A two-helix minibinder against a DUF2195 family protein: mutations at the interface and their predicted effects

The target is a DUF2195 family protein from Rhodanobacteraceae, and the sequence used may be a single domain of it. The binder is a 72-residue minibinder. All structures and effects described here are computed, the effects from interface scores, and none is measured by experiment; whether any of these designs really binds is unknown.

Target sequence: MNHRMWARIVAVLMLACSAASHAAPGRAKSELCPAPFISDGQWSVGPYGPILTLHTTLCGRLADGYDLASVYVEVVKRFSGNPLWYNPQGLRDQVRCHFALFRQDVTFEIEPSLPYVGEARTITSRCKPKVADPDPPAKS
Starting design: MAEEENSPEYIEAYTEFFKKHGREKMGKILRKYGPPPSEETYRDYTRDVRRAAREFNRAFRKEYRRRLRERQ

Predicted complex (target, then binder):
């Protein structure tokens, strides 16, 4: 039972589908798994300001190669009218980062107070762009 | 207090207070350092955000507790 290779479970599922050539569902198109990719969201109070928790749909978690810009459009449409919404460029990069790095997450948080640093640094920070510097040296 | 801070009533009050007293201040901090903040200004940005957030949170919690007392 230590065969964590899933091969047995995956093989059983594939055989149950009656064809070894019945390829694993490794691809989803918009037609097979359509929008919406965000099902809901809630605002909450964080230590540095508002936090928006976003809930993903099954299609958002399963889709491969979907348009990340489309996901952010969904978020804007639903949540940008709330007074807690600010820093849209930073929020865009946070949404895109979560779907690139942590797509399987059922929920994730975005925070307007995190700085807008561009997509590359947002990814490098694992979707939480902030100054992680140590305390500054004491004044001399 | 954590459980109260998750209530819809708390979030609604926070949203109203943030609209009046927080959003413009946070926007000014974001604009002050220019997007994106440089490596040298990251610390100052973080300090300003933390200071503003602490002051705002203190003011909001004081106002919210006042509301609760008045409902008694």

In its predicted pose, the starting design places two helices and the loop between them against the target. On helix 1, binder residues Tyr10, Ile11 and Tyr14 meet a strand region of the target around Trp43, Ser44 and Val45. Tyr14 also reaches target Pro50 and Leu84, and Phe18 lies against Pro50, Leu84 and Tyr86. Further along the same helix, Thr15 and Lys19 contact target Pro83, the side chain of Arg23 hydrogen-bonds to the backbone of Pro83 and Trp85, Met26 rests against Tyr86, and Leu30 touches Asn87. In the binder's loop, Pro35 and Pro36 sit against target Tyr116, with Pro36 also meeting Val117. On helix 2, Tyr42 contacts target Val117, Arg43 forms a salt bridge with Asp133, Tyr45 lies on Pro115, and Thr46 lies on Val131. Arg50 and Ala53 both contact target Tyr48, and the side chain of Asn57 hydrogen-bonds to the backbone of Pro47. The site is therefore rich in proline and aromatic surface, with exposed backbone groups and a few charges. This design is the first running best.

The first mutant carries K19V, on helix 1 of the binder. It scores below the starting design. Lys19 lies along target Pro83, whereas Val19 makes only marginal contact with it. Elsewhere, binder Tyr45 gains a hydrogen bond to the backbone of target Tyr116 and Thr46 reaches Pro115, but Phe18 loses Pro50 and Arg50 loses Tyr48. A likely reason for the lower score is size: valine is too short to cover the proline as lysine does. The starting design remains the running best.

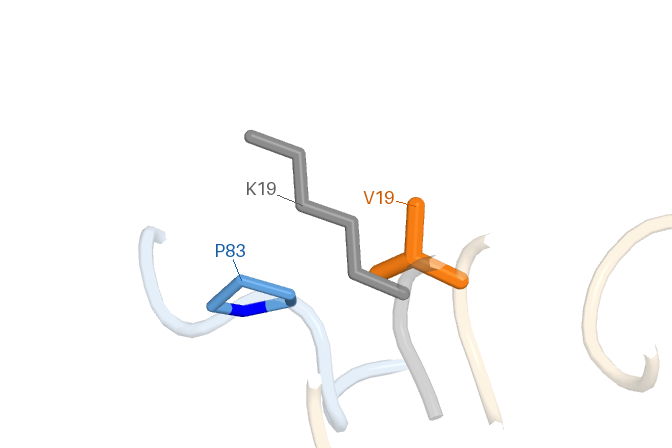
Close-up of K19V beside target Pro83, with the old side chain in gray, the new one in orange and the target residue in blue. Each close-up shows one of several predicted models, with close polar atoms joined by dashes; the text counts only contacts that most of the models share.

The next mutant combines R23M + M26A + Y45E, two mutations on helix 1 and one on helix 2. It falls far behind the running best in the prediction. Arg23 gives up its hydrogen bonds to the backbone of target Pro83 and Trp85, and Met23 only grazes those residues. Ala26 still touches target Tyr86, as Met26 does. Glu45 has little contact with Pro115 and Tyr116, where Tyr45 rests firmly on Pro115. Binder Tyr42 gains a hydrogen bond to the backbone of Lys130. Methionine's lack of polar hydrogens probably contributes at position 23, but the three mutations come together and their shares can't be separated. The starting design stays in place.

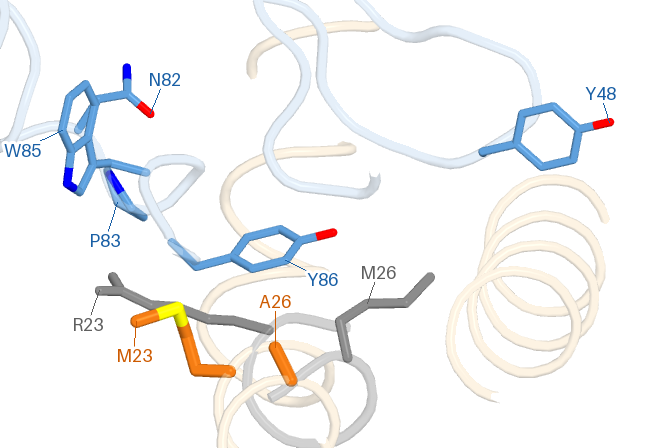
Close-up of R23M and M26A, with target residues Tyr48, Asn82, Pro83, Trp85 and Tyr86.

Y10H + R23I + P36A changes two helix 1 positions and one in the loop. This mutant, too, scores far below the running best. The prediction settles on no reliable placement for it, so new contacts can't be read. What is at stake is known from the starting design: Tyr10 against target Val45, Arg23 bonded to the backbone of Pro83 and Trp85, and Pro36 against Tyr116 and Val117. Isoleucine can't replace arginine's hydrogen bonds, which may be part of the cost, though no single mutation can be blamed. Nothing is carried forward.

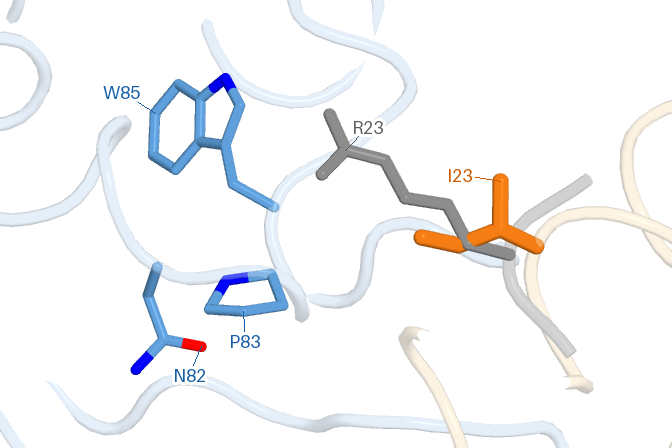
Close-up of R23I, with the variant laid onto the earlier design's pose, and target residues Asn82, Pro83 and Trp85.

Y10A tests the start of helix 1 alone. It comes out far behind. Tyr10 rests against target Val45, and Ala10 keeps no steady contact with the target at all. Binder Asn6 gains a hydrogen bond to the backbone of Val45, which evidently doesn't make up the difference in the score. The simplest inference is that alanine is too small to fill the space tyrosine occupies over the valine. The running best is unchanged.

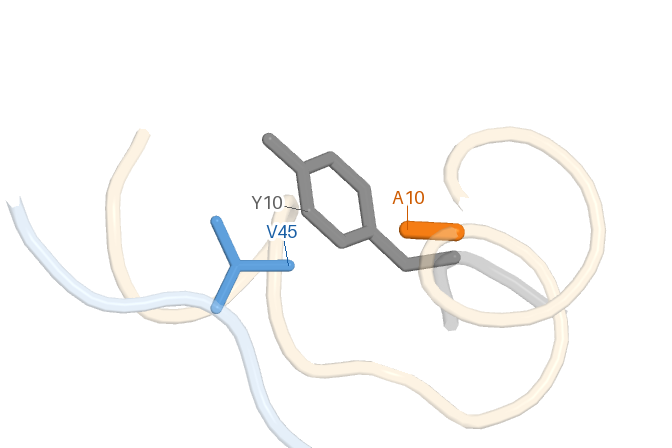
Close-up of Y10A beside target Val45.

The L30F mutant replaces a leucine near the end of helix 1 with a larger aromatic residue. It scores far below the running best. This isn't what the contacts alone would suggest: Leu30 touches target Asn87, while Phe30 touches both Asn87 and Tyr86. The listed contacts don't explain the drop. Phenylalanine's greater bulk may fit poorly here, but that is only a guess. Leucine stays.

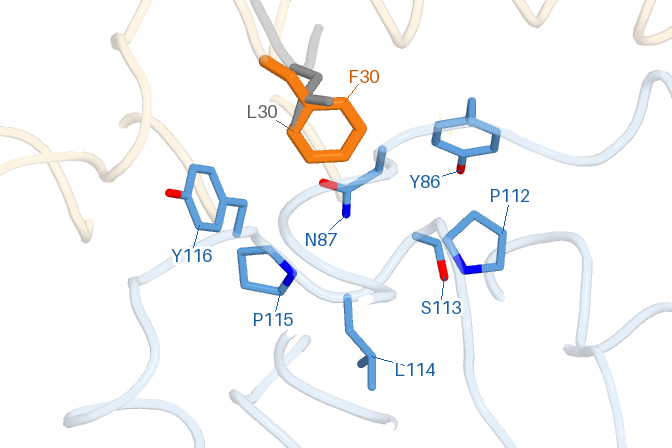
Close-up of L30F, with target residues Tyr86, Asn87, Pro112, Ser113, Leu114, Pro115 and Tyr116.

T15R + L30Y + V49N joins two helix 1 mutations to one on helix 2. Again the mutant ranks far behind, and again the model offers no dependable pose. In the running best, Thr15 lies against target Pro83 and Leu84, Leu30 against Asn87, and Val49 makes slight contact with Tyr48 and Ser113. Arginine brings size and charge to a place where a small threonine meets nonpolar residues, which may hurt. The trio can't be divided, however, and the starting design is kept.

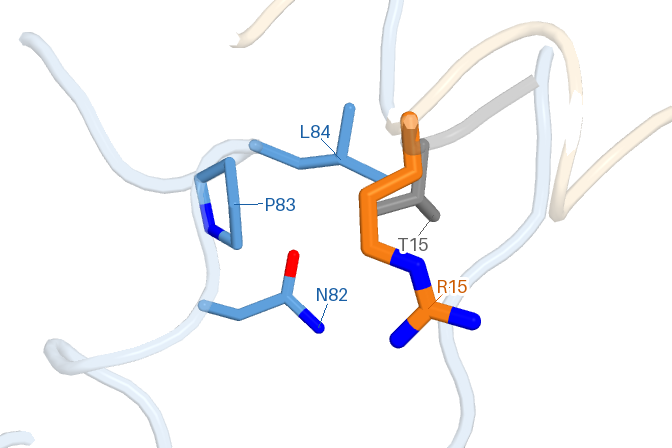
Close-up of T15R, with target residues Asn82, Pro83 and Leu84.

In the G27Q mutant, a helix 1 glycine becomes glutamine. The prediction puts it ahead of the starting design, so G27Q is carried forward and this mutant becomes the running best. Gly27 has no steady contact with the target, and Gln27 adds only a light touch on Tyr86. The added side chain gives the binder something to offer beside that tyrosine, but so slight a contact hardly accounts for the gain by itself.

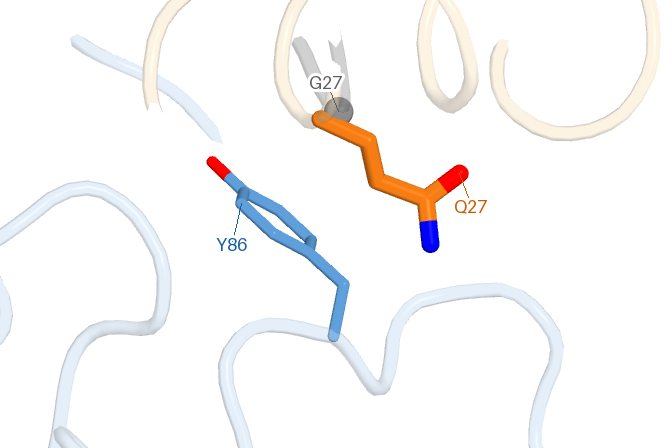
Close-up of G27Q beside target Tyr86.

T46Q, on helix 2, is made on the design that now holds Gln27. It scores about level with the running best. Thr46 rests against target Val131 and Ala132. Gln46 keeps Val131, exchanges Ala132 for Asp133, and its side chain hydrogen-bonds to the backbone of Lys130. Glutamine's longer polar side chain appears to trade one set of contacts for another of similar value. Threonine is retained.

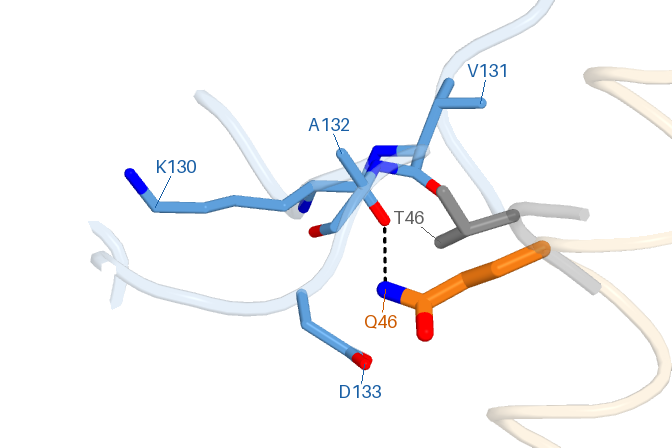
Close-up of T46Q, with target residues Lys130, Val131, Ala132 and Asp133.

Y45M changes another helix 2 position. Here too the score is essentially the same as that of the running best. Tyr45 lies on target Pro115 and hydrogen-bonds to the backbone of Ser113; Met45 keeps the proline contact but not the hydrogen bond. Both side chains are large enough to cover the proline, which may be why the exchange costs so little. The mutation isn't carried forward.

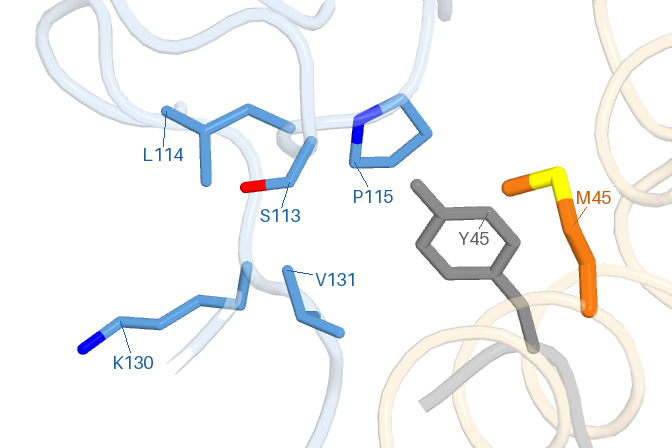
Close-up of Y45M, with target residues Ser113, Leu114, Pro115, Lys130 and Val131.

Y14A removes most of a tyrosine side chain from helix 1. The mutant comes out far behind in the prediction, without a reliable pose. In the running best, Tyr14 contacts target Val45 and Leu84. Alanine is much smaller, so a loss of buried surface is the likely reason, although its actual contacts can't be read. Tyrosine stays.

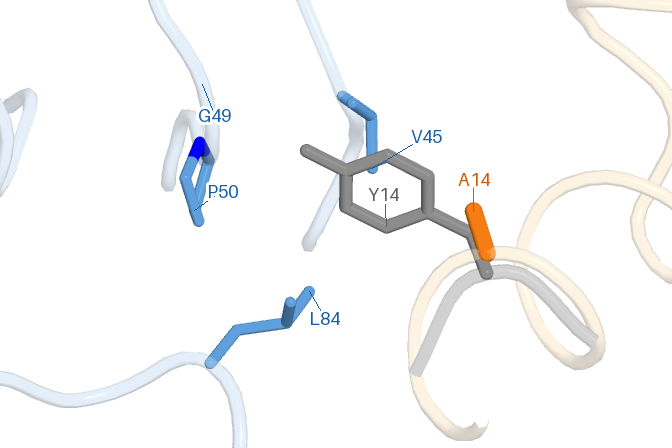
Close-up of Y14A, with target residues Val45, Gly49, Pro50 and Leu84.

Y14L puts a larger nonpolar residue at the same position. It, too, scores far below the running best, and its pose is no more certain. Leucine is hydrophobic, as the neighboring target residues Val45 and Leu84 are, yet that isn't enough. Taken with Y14A, this suggests that the position needs tyrosine's larger aromatic side chain, though the two mutants don't show which feature matters most. The running best still holds Tyr14.

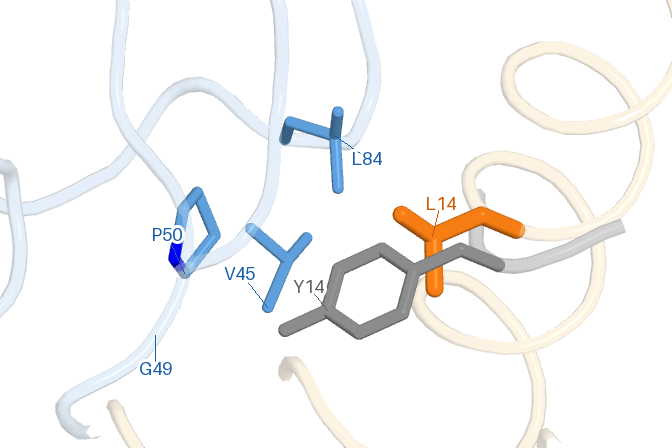
Close-up of Y14L, with target residues Val45, Gly49, Pro50 and Leu84.

A53S is a small change on helix 2. The mutant scores below the running best. On contacts alone it looks favorable: Ala53 touches target Tyr48, and Ser53 keeps that touch while its side chain adds a hydrogen bond to the Tyr48 backbone. The contacts therefore don't explain the result. Serine is more polar than alanine, and placing it against the target may carry a cost that the new bond doesn't repay. Alanine is kept.

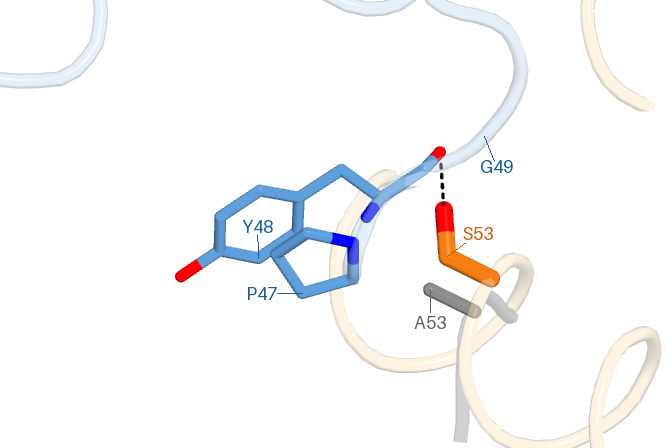
Close-up of A53S, with target residues Pro47, Tyr48 and Gly49.

R23K + M26R + P35F alters two helix 1 positions and one in the loop. This mutant scores above the running best and replaces it, so all three mutations join Gln27. Lys23 hydrogen-bonds to the backbone of target Pro83 and Trp85, where Arg23 in the previous running best bonds only to that of Trp85. Arg26 still lies against Tyr86, as Met26 does, and adds hydrogen bonds to Tyr86 and to the backbone of Tyr48. Phe35 contacts Tyr116, as Pro35 does. The added polar contacts of Lys23 and Arg26 are a plausible source of the gain, but the mutations are made together and none can be credited alone.

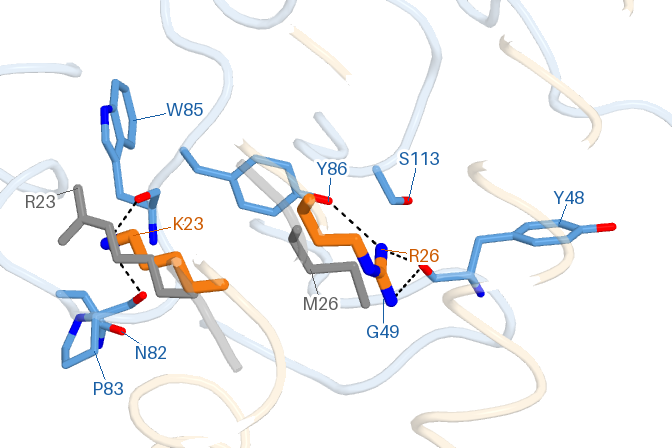
Close-up of R23K and M26R, with target residues Tyr48, Gly49, Asn82, Pro83, Trp85, Tyr86 and Ser113.

F35E revisits the loop position in the new running best. It comes out behind. Glu35 still touches target Tyr116, but the surroundings shift: binder Phe18 loses Pro50, and Lys23 loses its hydrogen bonds to the backbone of Pro83 and Trp85. In return, Asn6 contacts Ser44 and hydrogen-bonds to the backbone of Val45, and Pro36 touches Tyr116. An aromatic side chain probably suits the target tyrosine better than a charged one. Phe35 stays.

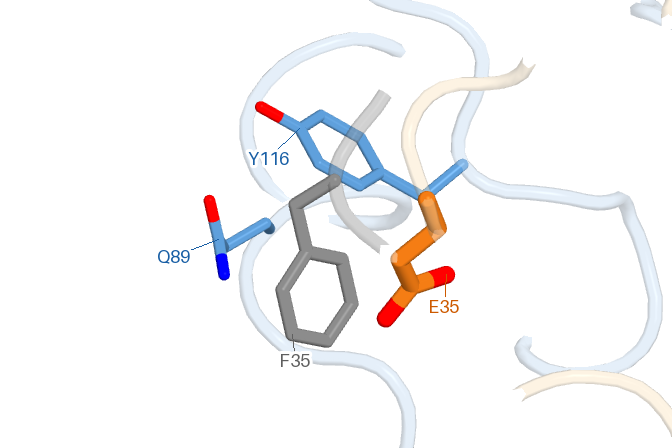
Close-up of F35E, with target residues Gln89 and Tyr116.

Y42F + R50A + R58S places three mutations on helix 2. The mutant scores far below the running best. Tyr42 contacts target Pro115 and Val117 and hydrogen-bonds to the backbone of Lys130; Phe42 keeps Val117, picks up Arg121 and loses the rest. Ala50 retains Val131 but not Pro134, both of which Arg50 touches. Position 58 has no steady target contact before or after. Binder Phe35 gains Val117 and Val49 gains Pro115, while Leu30 loses both Tyr86 and Asn87. The smaller, uncharged Ala50 may be part of the problem, but the joint result assigns no blame. The running best stands.

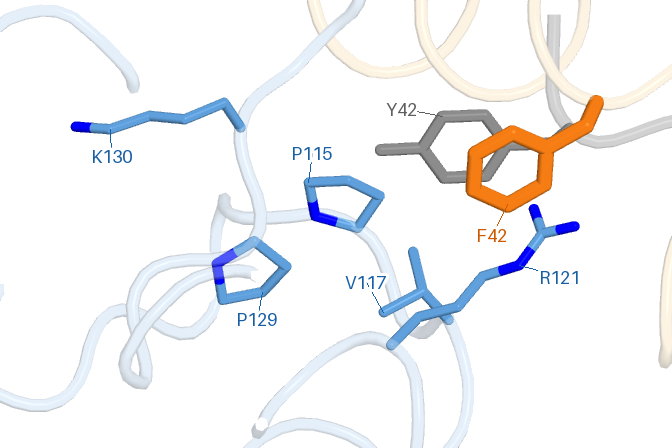
Close-up of Y42F, with target residues Pro115, Val117, Arg121, Pro129 and Lys130.

Y42I changes that first position alone. It scores above the running best and takes its place, carrying Ile42 forward. Ile42 keeps the contact with target Val117 but gives up Pro115 and the hydrogen bond to the Lys130 backbone. Nearby, binder Phe35 now reaches Val117, and Tyr45 contacts Leu114 and hydrogen-bonds to the backbone of Ser113. One reading is that a compact nonpolar side chain suits the valine and leaves its neighbors better engaged, so tyrosine's hydrogen bond is dispensable here.

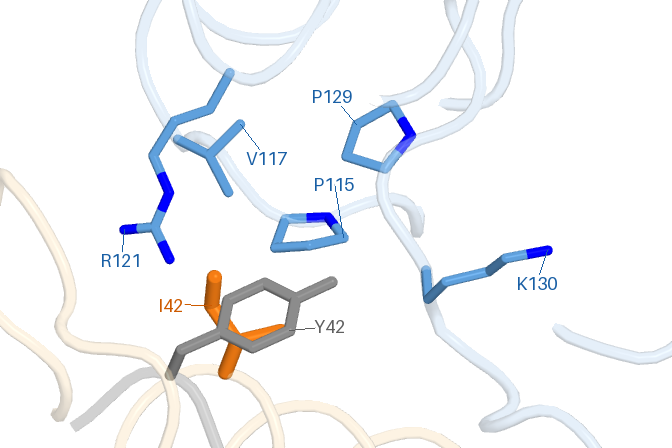
Close-up of Y42I, with target residues Pro115, Val117, Arg121, Pro129 and Lys130.

R50Y exchanges a charged helix 2 residue for an aromatic one. The mutant scores below the running best. Arg50 contacts target Tyr48; Tyr50 does the same and also touches Asp133. The extra contact gives no account of the loss, though tyrosine lacks the positive charge that arginine can offer near an aspartate. Arg50 is retained.

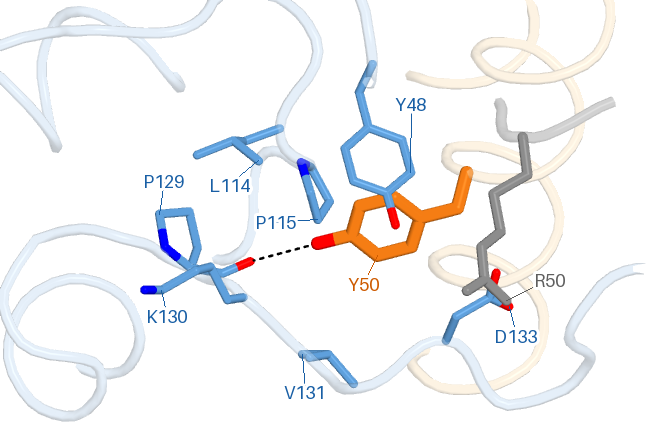
Close-up of R50Y, with target residues Tyr48, Leu114, Pro115, Pro129, Lys130, Val131 and Asp133.

The overall best is thus the mutant that adds Y42I, and it scores far above the starting design. It differs from that design by R23K + M26R + G27Q + P35F + Y42I, and its predicted pose is confident.

Final design: MAEEENSPEYIEAYTEFFKKHGKEKRQKILRKYGFPPSEETIRDYTRDVRRAAREFNRAFRKEYRRRLRERQ

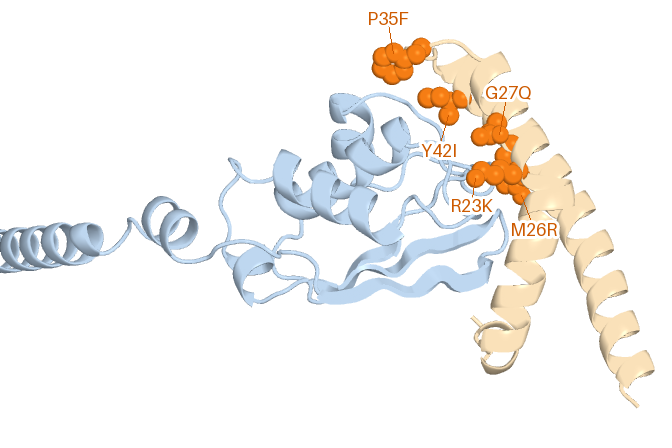
The whole final complex, with the target in pale blue, the binder in pale orange and the side chains that differ from the start as orange spheres.

For this target, the predictions favor a binder whose first helix presents tyrosines at positions 10 and 14 to the surface around target Val45 and Leu84. Alanine fails badly at both positions and leucine at 14; histidine at 10 appears only in a losing trio. They favor a long lysine at 19 over valine to cover Pro83. At 23, a basic side chain that can bond to the backbone of Pro83 and Trp85 looks preferable to methionine or isoleucine, although both of those were tried only alongside other mutations. Arginine at 26 is promising beside Tyr86 and Tyr48, with the same caution. Glutamine at 27 is favored over glycine, for reasons the contacts leave largely open. Leucine at 30 is worth keeping, since phenylalanine alone costs a great deal.

In the loop, the predictions favor phenylalanine over glutamate at 35, against target Tyr116; its advantage over proline isn't isolated. On the second helix, they prefer isoleucine to tyrosine at 42, next to Val117. Position 45 accepts tyrosine or methionine over Pro115, while glutamate appears only in a losing combination. Threonine and glutamine are nearly equal at 46. Arginine at 50 and small, nonpolar alanine at 53 both look better than the single replacements tried, tyrosine and serine. The broad lesson is to cover the prolines and aromatics with side chains of fitting size, to use basic residues where the target's backbone is open to hydrogen bonds, and to avoid trimming the helix 1 tyrosines. An added contact or hydrogen bond isn't a reliable sign of a better score, as L30F, A53S and R50Y all show.